# Designing an antibody Fv against the TrpR protein YerC/YecD

The binder covered a mostly helical surface on the TrpR protein YerC/YecD from Coriobacteriales: a short loop, the helix ends on either side of it, and a neighbouring helical stretch. All structures and outcomes here were predicted by computer modelling, and none was tested experimentally.

Target sequence: MSCPWRRAGRMARSASERIGSADAERLYRAVGLVSDPFEARAFLQDLLSPKEVEELARRLRVATMLRDGASYLEVSRQTGASSTTVSRVSKCLNGEAGGYRRVLARMDGE

Starting Fv: VH: EVQLVESGGGLVQPGGSLRLSCAASGYTFSGRFSHWVRQAPGKGLEWVGYNYPKTGSTNYNEKFKGRFTISSDKSKNTAYLQMNSLRAEDTAVYYCSRADYSKGFAYWGQGTLVTVSS VL: DIQMTQSPSSLSASVGDRVTITCRASQAIIDTLAWYQQKPGKAPKLLIYSADNLQTGVPSRFSGSGSGTDFTLTISSLQPEDFATYYCQENYGESSTFGQGTKVEIK

Co-folded model of the target and the binder:
Amino acid sequence: MSCPWRRAGRMARSASERIGSADAERLYRAVGLVSDPFEARAFLQDLLSPKEVEELARRLRVATMLRDGASYLEVSRQTGASSTTVSRVSKCLNGEAGGYRRVLARMDGE
Amino acid sequence: EVQLVESGGGLVQPGGSLRLSCAASGYTFSGRFSHWVRQAPGKGLEWVGYNYPKTGSTNYNEKFKGRFTISSDKSKNTAYLQMNSLRAEDTAVYYCSRADYSKGFAYWGQGTLVTVSS
Amino acid sequence: DIQMTQSPSSLSASVGDRVTITCRASQAIIDTLAWYQQKPGKAPKLLIYSADNLQTGVPSRFSGSGSGTDFTLTISSLQPEDFATYYCQENYGESSTFGQGTKVEIK
């Protein structure tokens, strides 16, 4: 199973012909250096539009509710996410990367 | 090491009542949905309902509304199934289960037998 | 209410056979379909979740497919320990429904 946020044709092609894998790795490293919620808010608010923040927050809440056992219908009702978005988040939650599972487990320990 | 242990089953006469318990351990009980499923001898699986301890949210198979109540006690990490006005057709093994990752039911107790007979 | 129609209700097969069990939902449930194996006197065991995801510890001869209303469980090469009853279950909304079950017996 795979996380389906890729563009049609498998791997998304973006302006990445000018932005490559080294730029993506730099982004991952930057996120990893954030040490507290105040720094995270500041960085994400500079990096993302308000609409982008809203969508990412929705995905995280969807993942949390799915991890807790809520139905697709209940998740969609509570978060406003489409059934397609809920299904896509579910595939990522169950996917090989494990990003949601790892982060959610750590948040549970807070 | 998730564990679910049902208890409280036994013999009861028609019209009687019985409360089943499901003791949970190995996870944060209040943050997960608790489901009840039953199986009559020689028959298939039948969903009874759920409770979400964090919010108190519940839902039931329409077949059981008015007779069965699902609840929980967060301080005891225990889910409950209160069954009233019992009938012979309620004879079954009753299981509790924890749903996880929108995956159906990965964790089940051993079940507890309820026999409704005079 | 969503009805789940599982077929066949029983089948006989030999070790090594390919076995296919189907489940049909009365309305679209996207991929919210699970498959269980149950042996006498035991609680059900989750095999497949979200239509096609193999549960941890389940042998790779088990696979699931389908979306929408039509779903299939396949056992690619039946083993002696696979003789059991199999159930599908939908988890789309606030309620849930199991199929009637399929008993797989030795021929």
């Amino acid at each position: 199973m795979s996380c389906p946020w890729r563009r049609a044709g498998r791997m998304a092609r973006s302006a990445s012909e000018r932005i490559g894998s080294a730029d993506a790795e730099r982004l991952y490293r930057a996120v990893g250096l954030v040490s507290d919620p105040f720094e995270a808010r500041a960085f994400l608010q500079d990096l993302l539009s308000p609409k982008e923040v809203e969508e990412l927050a929705r995905r995280l809440r969807v993942a949390t509710m799915l991890r807790d056992g809520a139905s697709y219908l209940e998740v969609s009702r509570q978060t406003g996410a489409s059934s397609t978005t809920v299904s896509r988040v579910s595939k990522c939650l169950n996917g090989e990367a494990g990003g949601y599972r790892r982060v959610l487990a750590r948040m549970d320990g807070e | 090491e998730v564990q679910l242990v049902e208890s409280g089953g036994g013999l009861v006469q028609p019209g009687g009542s019985l409360r089943l318990s499901c003791a949970a351990s190995g996870y944060t009980f209040s943050g997960r949905f608790s489901h009840w499923v039953r199986q009559a001898p020689g028959k298939g699986l039948e969903w009874v309902g759920y409770n979400y301890p964090k919010t108190g949210s519940t839902n039931y198979n329409e077949k059981f509304k008015g007779r069965f109540t699902i609840s929980s006690d967060k301080s005891k990490n225990t889910a409950y199934l209160q069954m009233n006005s019992l009938r012979a057709e309620d004879t079954a093994v009753y299981y509790c289960s924890r749903a996880d990752y929108s995956k159906g039911f990965a964790y089940w107790g051993q079940g507890t037998l309820v026999t409704v007979s005079s | 209410d969503i009805q789940m129609t599982q077929s066949p209700s029983s089948l006989s097969a030999s070790v090594g056979d390919r076995v296919t069990i189907t489940c049909r939902a009365s309305q679209a449930i996207i991929d919210t379909l699970a498959w269980y194996q149950q042996k006498p006197g035991k609680a059900p065991k989750l095999l497949i979740y979200s239509a096609d995801n193999l549960q941890t510890g389940v042998p790779s001869r088990f696979s699931g497919s389908g979306s929408g209303t039509d779903f299939t469980l396949t056992i690619s090469s039946l083993q002696p320990e696979d003789f059991a009853t199999y159930y599908c279950q939908e988890n789309y909304g606030e309620s849930s429904t199991f199929g009637q079950g399929t008993k797989v017996e030795i021929k």

Binder residues carry HC (heavy chain) or LC (light chain), and residues without a prefix belong to the target. Numbering runs sequentially along each chain, not by an antibody scheme. In each round, a script changed the best design so far, called the incumbent, and the variant was compared with it.

## Round 1: HC F33→S

HC F33→S, in CDR-H1, was predicted to impair binding severely. The phenylalanine had rested against target loop residues G69 and A70 and nearby E74. With serine, the Fv could not be placed reliably, perhaps because so small a side chain left the loop uncovered. The starting design remained the incumbent.

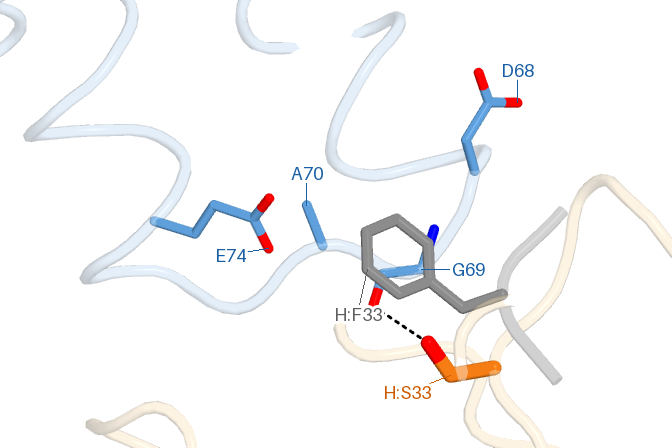
HC F33→S beside target D68, G69, A70 and E74, with the old side chain gray, the new one orange and target residues blue. Dashes in these pictures mark polar contacts in a single prediction; only those that persist from model to model count as bonds in the text.

## Round 2: HC F33→Y

HC F33→Y was superior by the score and became the incumbent. Tyrosine still covered G69 and A70, exchanged packing on E74 for D68, and formed a backbone-to-backbone hydrogen bond with D68. Elsewhere, HC S102 gained a hydrogen bond to N94 and LC I30 met Y72, while LC G93 lost its bond to S71. A ring with a polar tip may suit a small loop flanked by acidic residues.

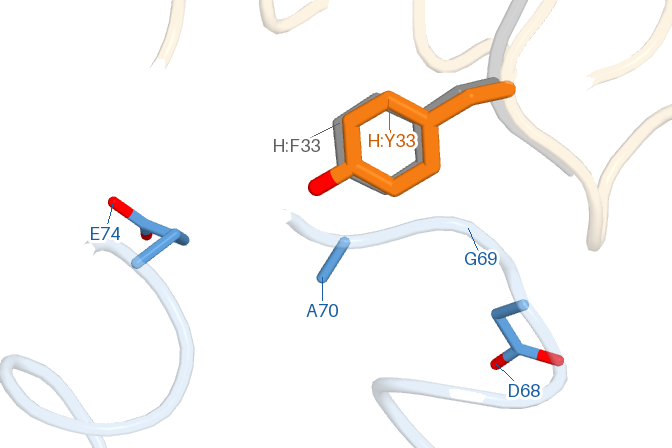
HC F33→Y with target D68, G69, A70 and E74.

## Round 3: HC Y33→H and LC Y92→R

Pairing HC Y33→H with LC Y92→R was expected to hurt badly, and neither was kept. In CDR-L3, LC Y92 had leaned on Y72 and made main-chain hydrogen bonds with Y72 and L73, while HC Y33 covered the loop. No dependable binding arrangement emerged once both tyrosines were gone, and either loss could have been responsible.

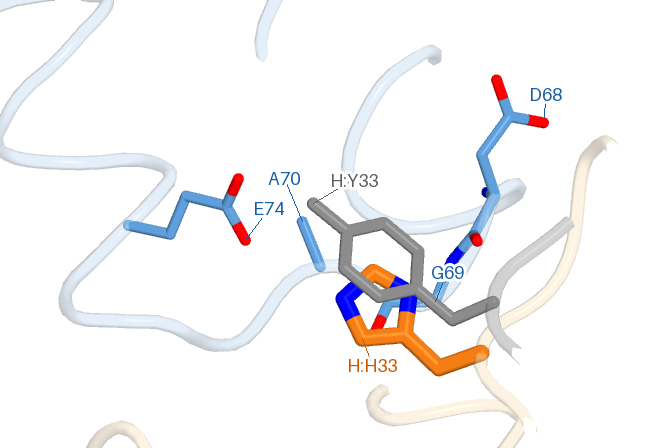
HC Y33→H near target D68, G69, A70 and E74.

## Round 4: HC Y33→F, LC N91→R and LC G93→T

The reversion HC Y33→F, together with LC N91→R and LC G93→T in CDR-L3, was inferior by the score and was dropped. Phenylalanine retained the backbone bond to D68, so that bond did not require tyrosine. LC R91 reached the G69 backbone, LC T93 only grazed the target, and HC R32 gained a salt bridge to D68. However, LC D31 lost its hydrogen bonds to Y72 and S87 and its packing on Y72, which may have outweighed the gains.

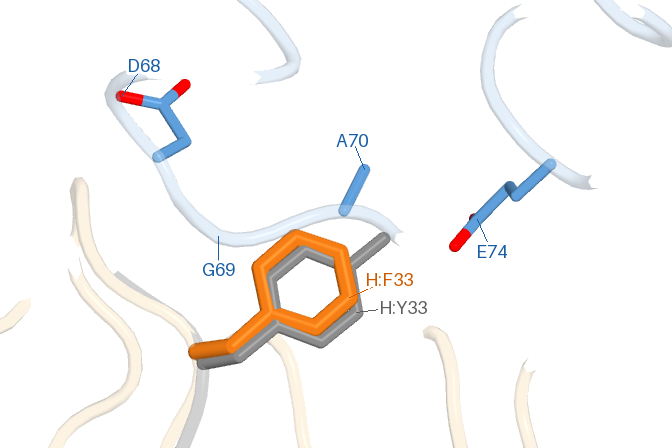
HC Y33→F alongside target D68, G69, A70 and E74.

## Round 5: HC Y101→M

In CDR-H3, HC Y101→M was predicted to leave binding about the same, so the incumbent stayed. Tyrosine had lain against G69, A70 and S71, whereas methionine settled among R67, L93 and R101. Its flexible, nonpolar side chain could fit against leucine and the hydrocarbon parts of arginines, apparently trading one patch for another of similar value.

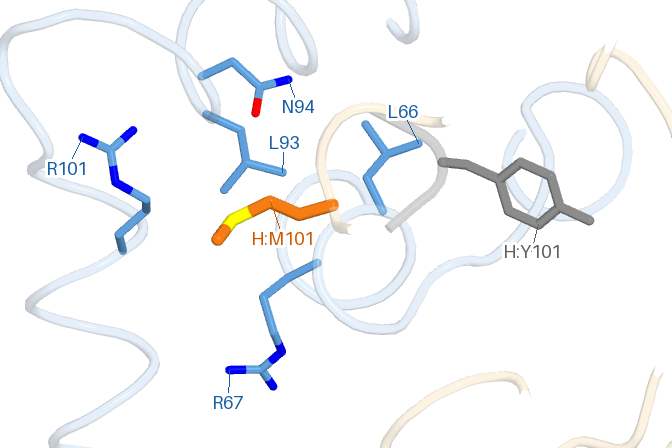
HC Y101→M with target L66, R67, L93, N94 and R101, the old binder overlaid on the new pose.

## Round 6: HC R32→W and HC Y101→R

HC R32→W plus HC Y101→R was far inferior by the score and was discarded. HC R32 had packed against R67 and D68 despite sharing a positive charge with R67, and HC Y101 had touched the loop. The variant had no trustworthy placement. Tryptophan's bulk or a new positive charge near the target's arginines could explain this, but the two were not separated.

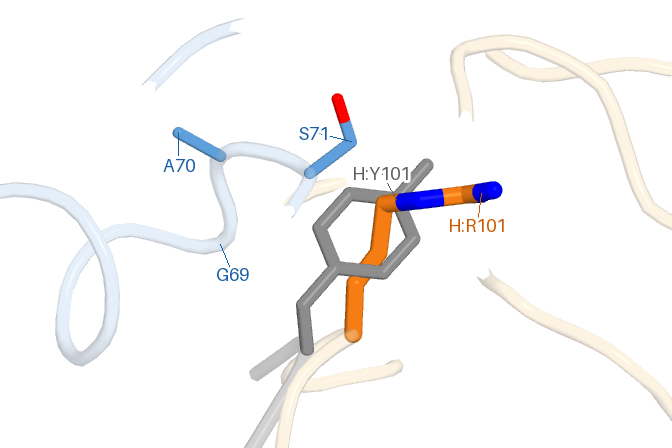
HC Y101→R beside target G69, A70 and S71.

## Round 7: HC Y33→A, HC Y52→N and LC S50→A

A large impairment of binding was predicted for HC Y33→A, HC Y52→N and LC S50→A, and the incumbent stood. HC Y52 in CDR-H2 had only brushed D68, as LC S50 in CDR-L2 had S90 and N94. The model could no longer settle on a complex. Removing the HC Y33 ring was the likeliest cause, by analogy with round 1.

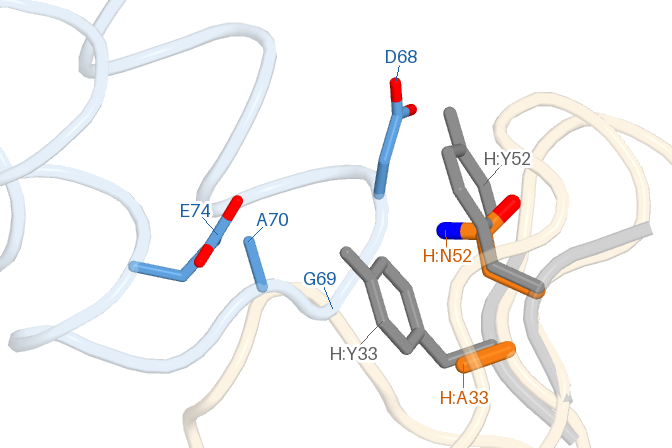
HC Y33→A and HC Y52→N with target D68, G69, A70 and E74, the variant overlaid on the earlier design's pose.

## Round 8: HC G31→P, LC T32→I and LC N91→Y

Together, HC G31→P, LC T32→I and LC N91→Y were expected to hurt and were not retained. LC I32 met Y72 as threonine had, and the other two positions remained marginal. HC Y33 and HC Y101 gained hydrogen bonds to E74 and N94, respectively, but LC D31 again lost its hold on Y72 and S87. Round 4 had also enlarged LC N91, suggesting that bulk there might disturb CDR-L1.

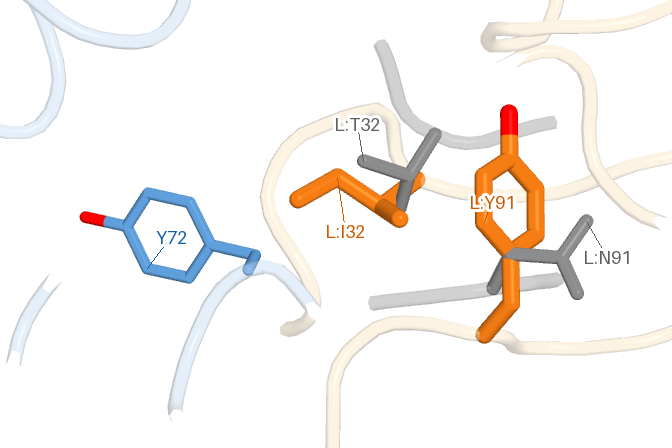
LC T32→I and LC N91→Y around target Y72.

## Round 9: HC S102→D

The single CDR-H3 change HC S102→D was predicted to impair binding, so serine stayed. Serine had hydrogen-bonded to N94 through both backbone and side chain. Aspartate lacked the backbone bond but bonded to S90 and N94 and touched Y72. These contacts did not readily explain the outcome; the cost of partly burying a charge was one possibility.

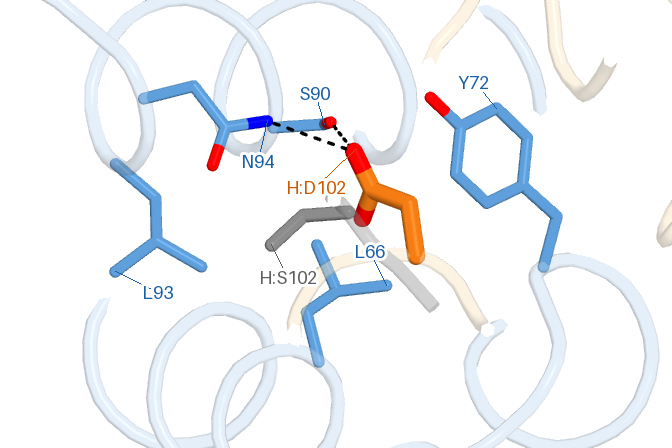
HC S102→D among target L66, Y72, S90, L93 and N94.

## Round 10: LC D31→Y and LC T32→V

By the score, LC D31→Y with LC T32→V in CDR-L1 was greatly inferior, and both were rejected. LC D31 had supplied hydrogen bonds to Y72 and S87 and a salt bridge to K91, and both original residues had packed against Y72. The variant's position on the target was uncertain. Replacing a compact acid with a large ring plausibly broke this polar network, though valine may have contributed.

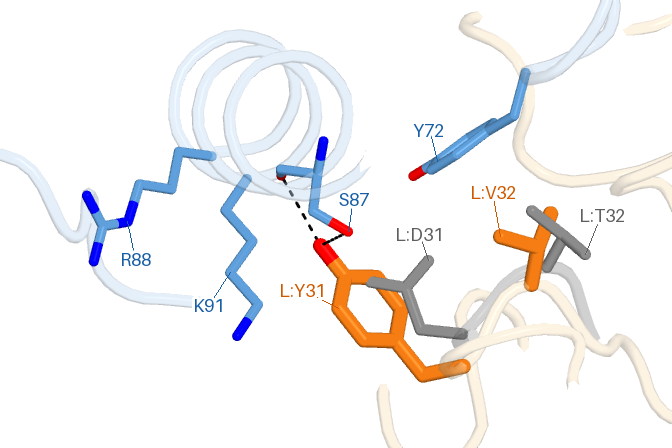
LC D31→Y and LC T32→V with target Y72, S87, R88 and K91.

## Round 11: LC D31→E and LC G93→S

LC D31→E and LC G93→S were jointly predicted to improve binding, giving a new incumbent. The longer acid preserved the bonds to Y72 and S87 without the K91 salt bridge, and LC S93 only skimmed S71 and L73.

The new contacts arose on the other chain. HC R32 formed a salt bridge with D68, HC Y52 packed against D68, and HC Y101 made a main-chain bond with L66, although HC S102 lost a bond to N94. The pair may have subtly reseated the Fv, but neither change was tested alone.

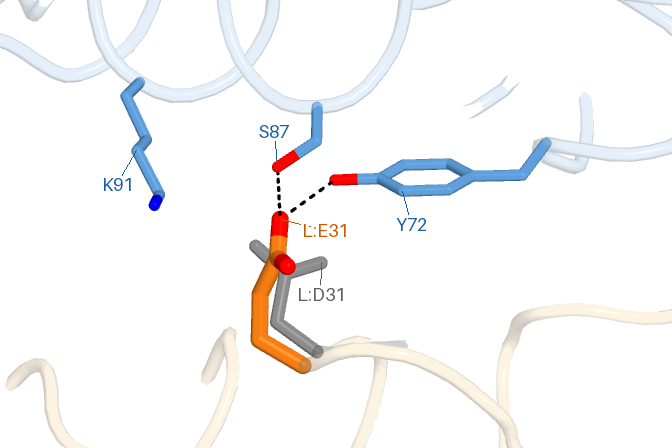
LC D31→E near target Y72, S87 and K91.

## Round 12: HC D100→S and LC S93→A

The variant with HC D100→S and LC S93→A was inferior by the score and was set aside. Both original residues had made only light contact. Yet HC Y101, which in this incumbent lay against R67, L93 and R101, lost its L93 packing and its backbone bonds to L66 and R67. Its neighbour HC D100 may have helped shape CDR-H3, though an effect of the LC change could not be excluded.

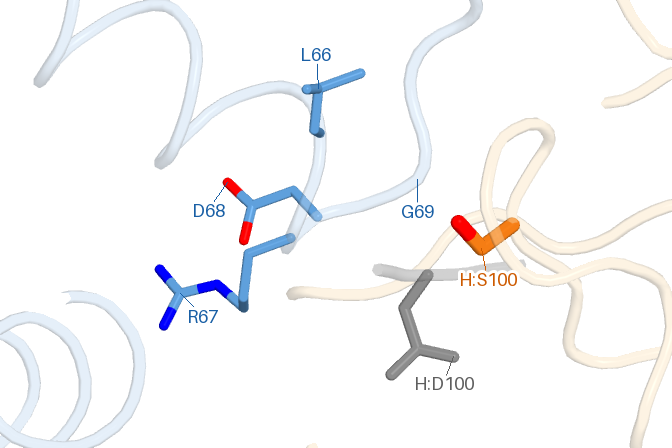
HC D100→S beside target L66, R67, D68 and G69.

## Round 13: LC E94→T

LC E94→T, in CDR-L3, was expected neither to help nor to hurt appreciably, and the incumbent was kept. Glutamate had formed a salt bridge with R77 while pressing against the like-charged E74. Threonine made only glancing contact with S71 and E74, and packing of LC I30 on S83 and LC Y92 on L73 disappeared. Relief from repulsion may have balanced these losses.

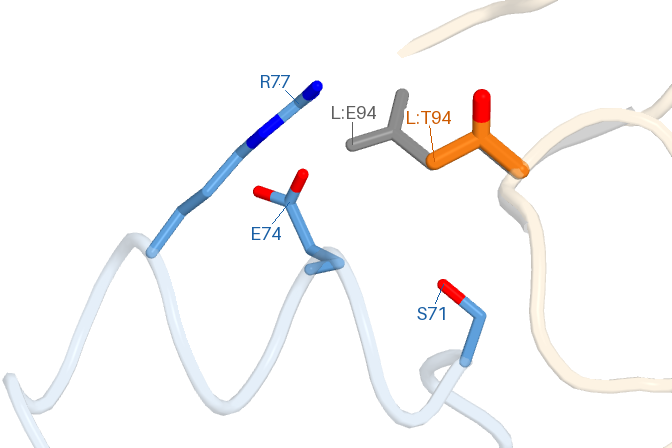
LC E94→T with target S71, E74 and R77.

## Round 14: HC Y101→M, HC F105→P and LC E94→T

Combining HC Y101→M, HC F105→P and LC E94→T gave a design superior by the score, and all three were carried forward. Methionine reproduced the tyrosine's packing on R67, L93 and R101 and its backbone bonds to L66, R67 and N94. LC T94 again gave up both the R77 salt bridge and the repulsion from E74.

Neither residue at HC position 105 touched the target consistently, and the contacts offered no clear explanation. Since the other two changes had been neutral singly, proline might have acted on the shape of CDR-H3, or the benefit might have needed the combination.

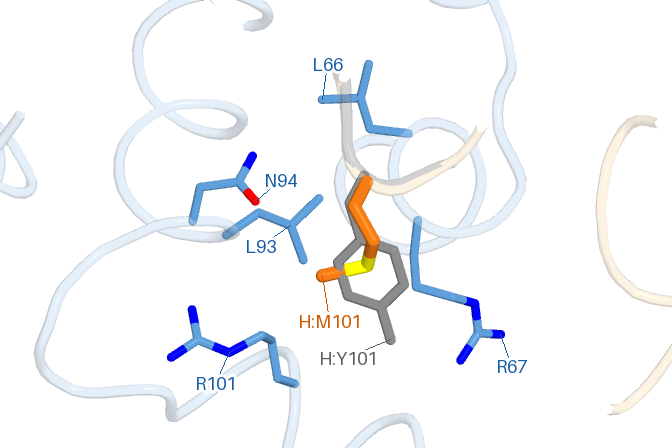
HC Y101→M among target L66, R67, L93, N94 and R101.

## Round 15: HC G31→R and HC S102→L

HC G31→R with HC S102→L was predicted to impair binding and was not adopted. The arginine made salt bridges with D68 and D108 but sat near the positive R67, and HC R32 lost its own bridge to D68. Leucine packed against L66 in place of serine's hydrogen bonds to the L66 backbone and S90. Bonds from HC Y33 to E74 and HC M101 to R67 also vanished, so the new contacts seemed to cost a more useful polar network.

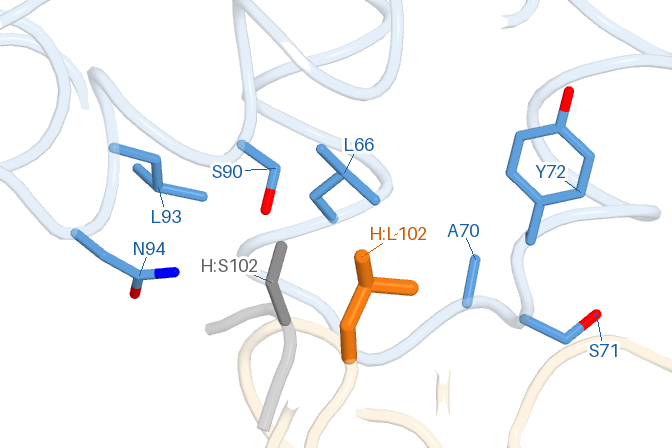
HC S102→L with target L66, Y72, S90, L93, N94 and nearby loop residues.

## Round 16: HC Y33→I, LC D52→E and LC Y92→P

HC Y33→I, LC D52→E and LC Y92→P were expected to hurt greatly, leaving the incumbent in place. LC D52 had scarcely reached M1, whereas both tyrosines had provided packing and backbone bonds. No convincing complex was modelled. Branched isoleucine may have fitted the loop poorly, and proline, which restricts the backbone and lacks an amide hydrogen, may have disrupted pairing with L73.

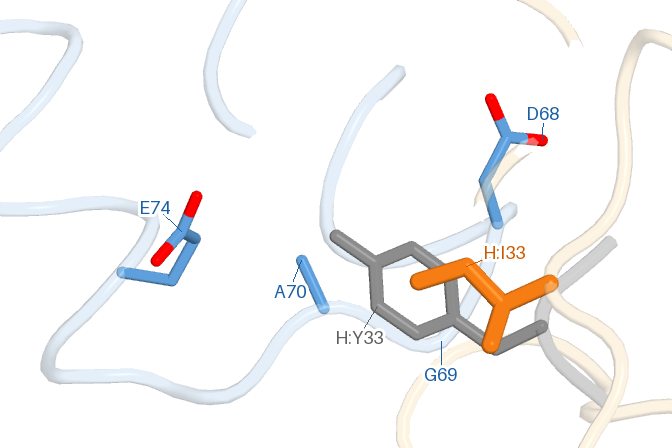
HC Y33→I near target D68, G69, A70 and E74.

## Round 17: HC Y33→L, HC Y52→R and LC T94→N

HC Y33→L, HC Y52→R and LC T94→N were together inferior by the score, and none was kept. Leucine touched only G69, where tyrosine had spanned D68 to A70 and hydrogen-bonded to E74. HC R52 bonded to the D68 backbone but lacked the former ring's packing, and LC N94 bonded to S71. The HC R32 salt bridge and the HC M101 bonds to L66 and R67 were lost, suggesting a looser fit around the loop.

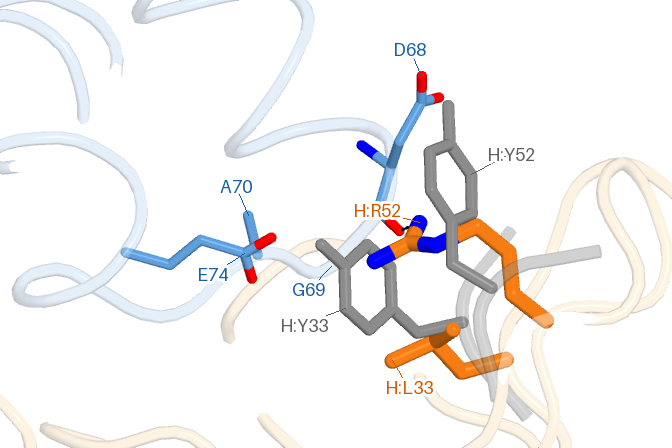
HC Y33→L and HC Y52→R beside target D68, G69, A70 and E74.

## The resulting design

The incumbent from round 14 was the best overall and was far superior to the start by the score. It carried HC F33→Y, HC Y101→M, HC F105→P, LC D31→E, LC G93→S and LC E94→T, and its interface was modelled with confidence.

Final Fv: VH: EVQLVESGGGLVQPGGSLRLSCAASGYTFSGRYSHWVRQAPGKGLEWVGYNYPKTGSTNYNEKFKGRFTISSDKSKNTAYLQMNSLRAEDTAVYYCSRADMSKGPAYWGQGTLVTVSS VL: DIQMTQSPSSLSASVGDRVTITCRASQAIIETLAWYQQKPGKAPKLLIYSADNLQTGVPSRFSGSGSGTDFTLTISSLQPEDFATYYCQENYSTSSTFGQGTKVEIK

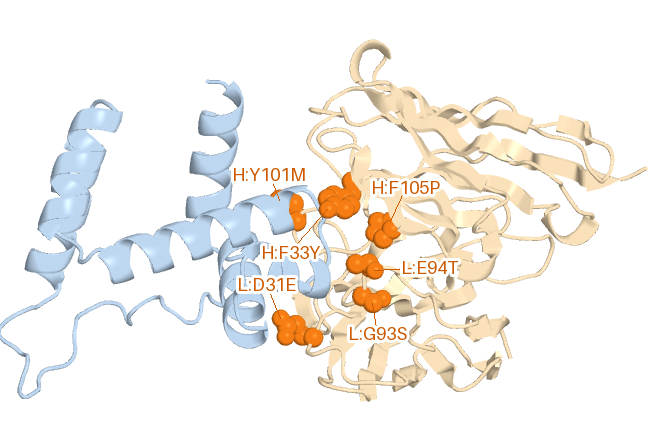
The whole final complex, with the target pale blue, the binder pale orange and side chains that differ from the start as orange spheres.

## What this target wanted from a binder

The predictions favored an aromatic ring, preferably tyrosine, at HC position 33 over target D68, G69 and A70, with HC R32, HC Y52 and HC D100 gathered around D68. In CDR-H3, they favored methionine or tyrosine at HC position 101, packed against R67, L93 and R101, followed by a small, neutral HC S102 bonded to S90. Backbone bonds from this segment to L66 and R67 accompanied the better designs.

Around target Y72, the favored arrangement was an acid at LC position 31 bonded to Y72 and S87, with packing from LC I30, LC T32 and LC Y92. LC Y92 also paired with the L73 backbone, and framework LC Y49 rested on N94. Salt bridges to K91 and R77 appeared dispensable.

The predictions argued most directly against serine at HC position 33 and aspartate at HC position 102. Combined changes also cautioned against aliphatic residues or histidine at HC position 33, arginine at HC position 101, bulk at LC positions 31 and 91, and replacing LC Y92. Added contacts generally brought no predicted benefit when the bonds to Y72 and S87, or to the L66 and R67 backbone, were lost in exchange.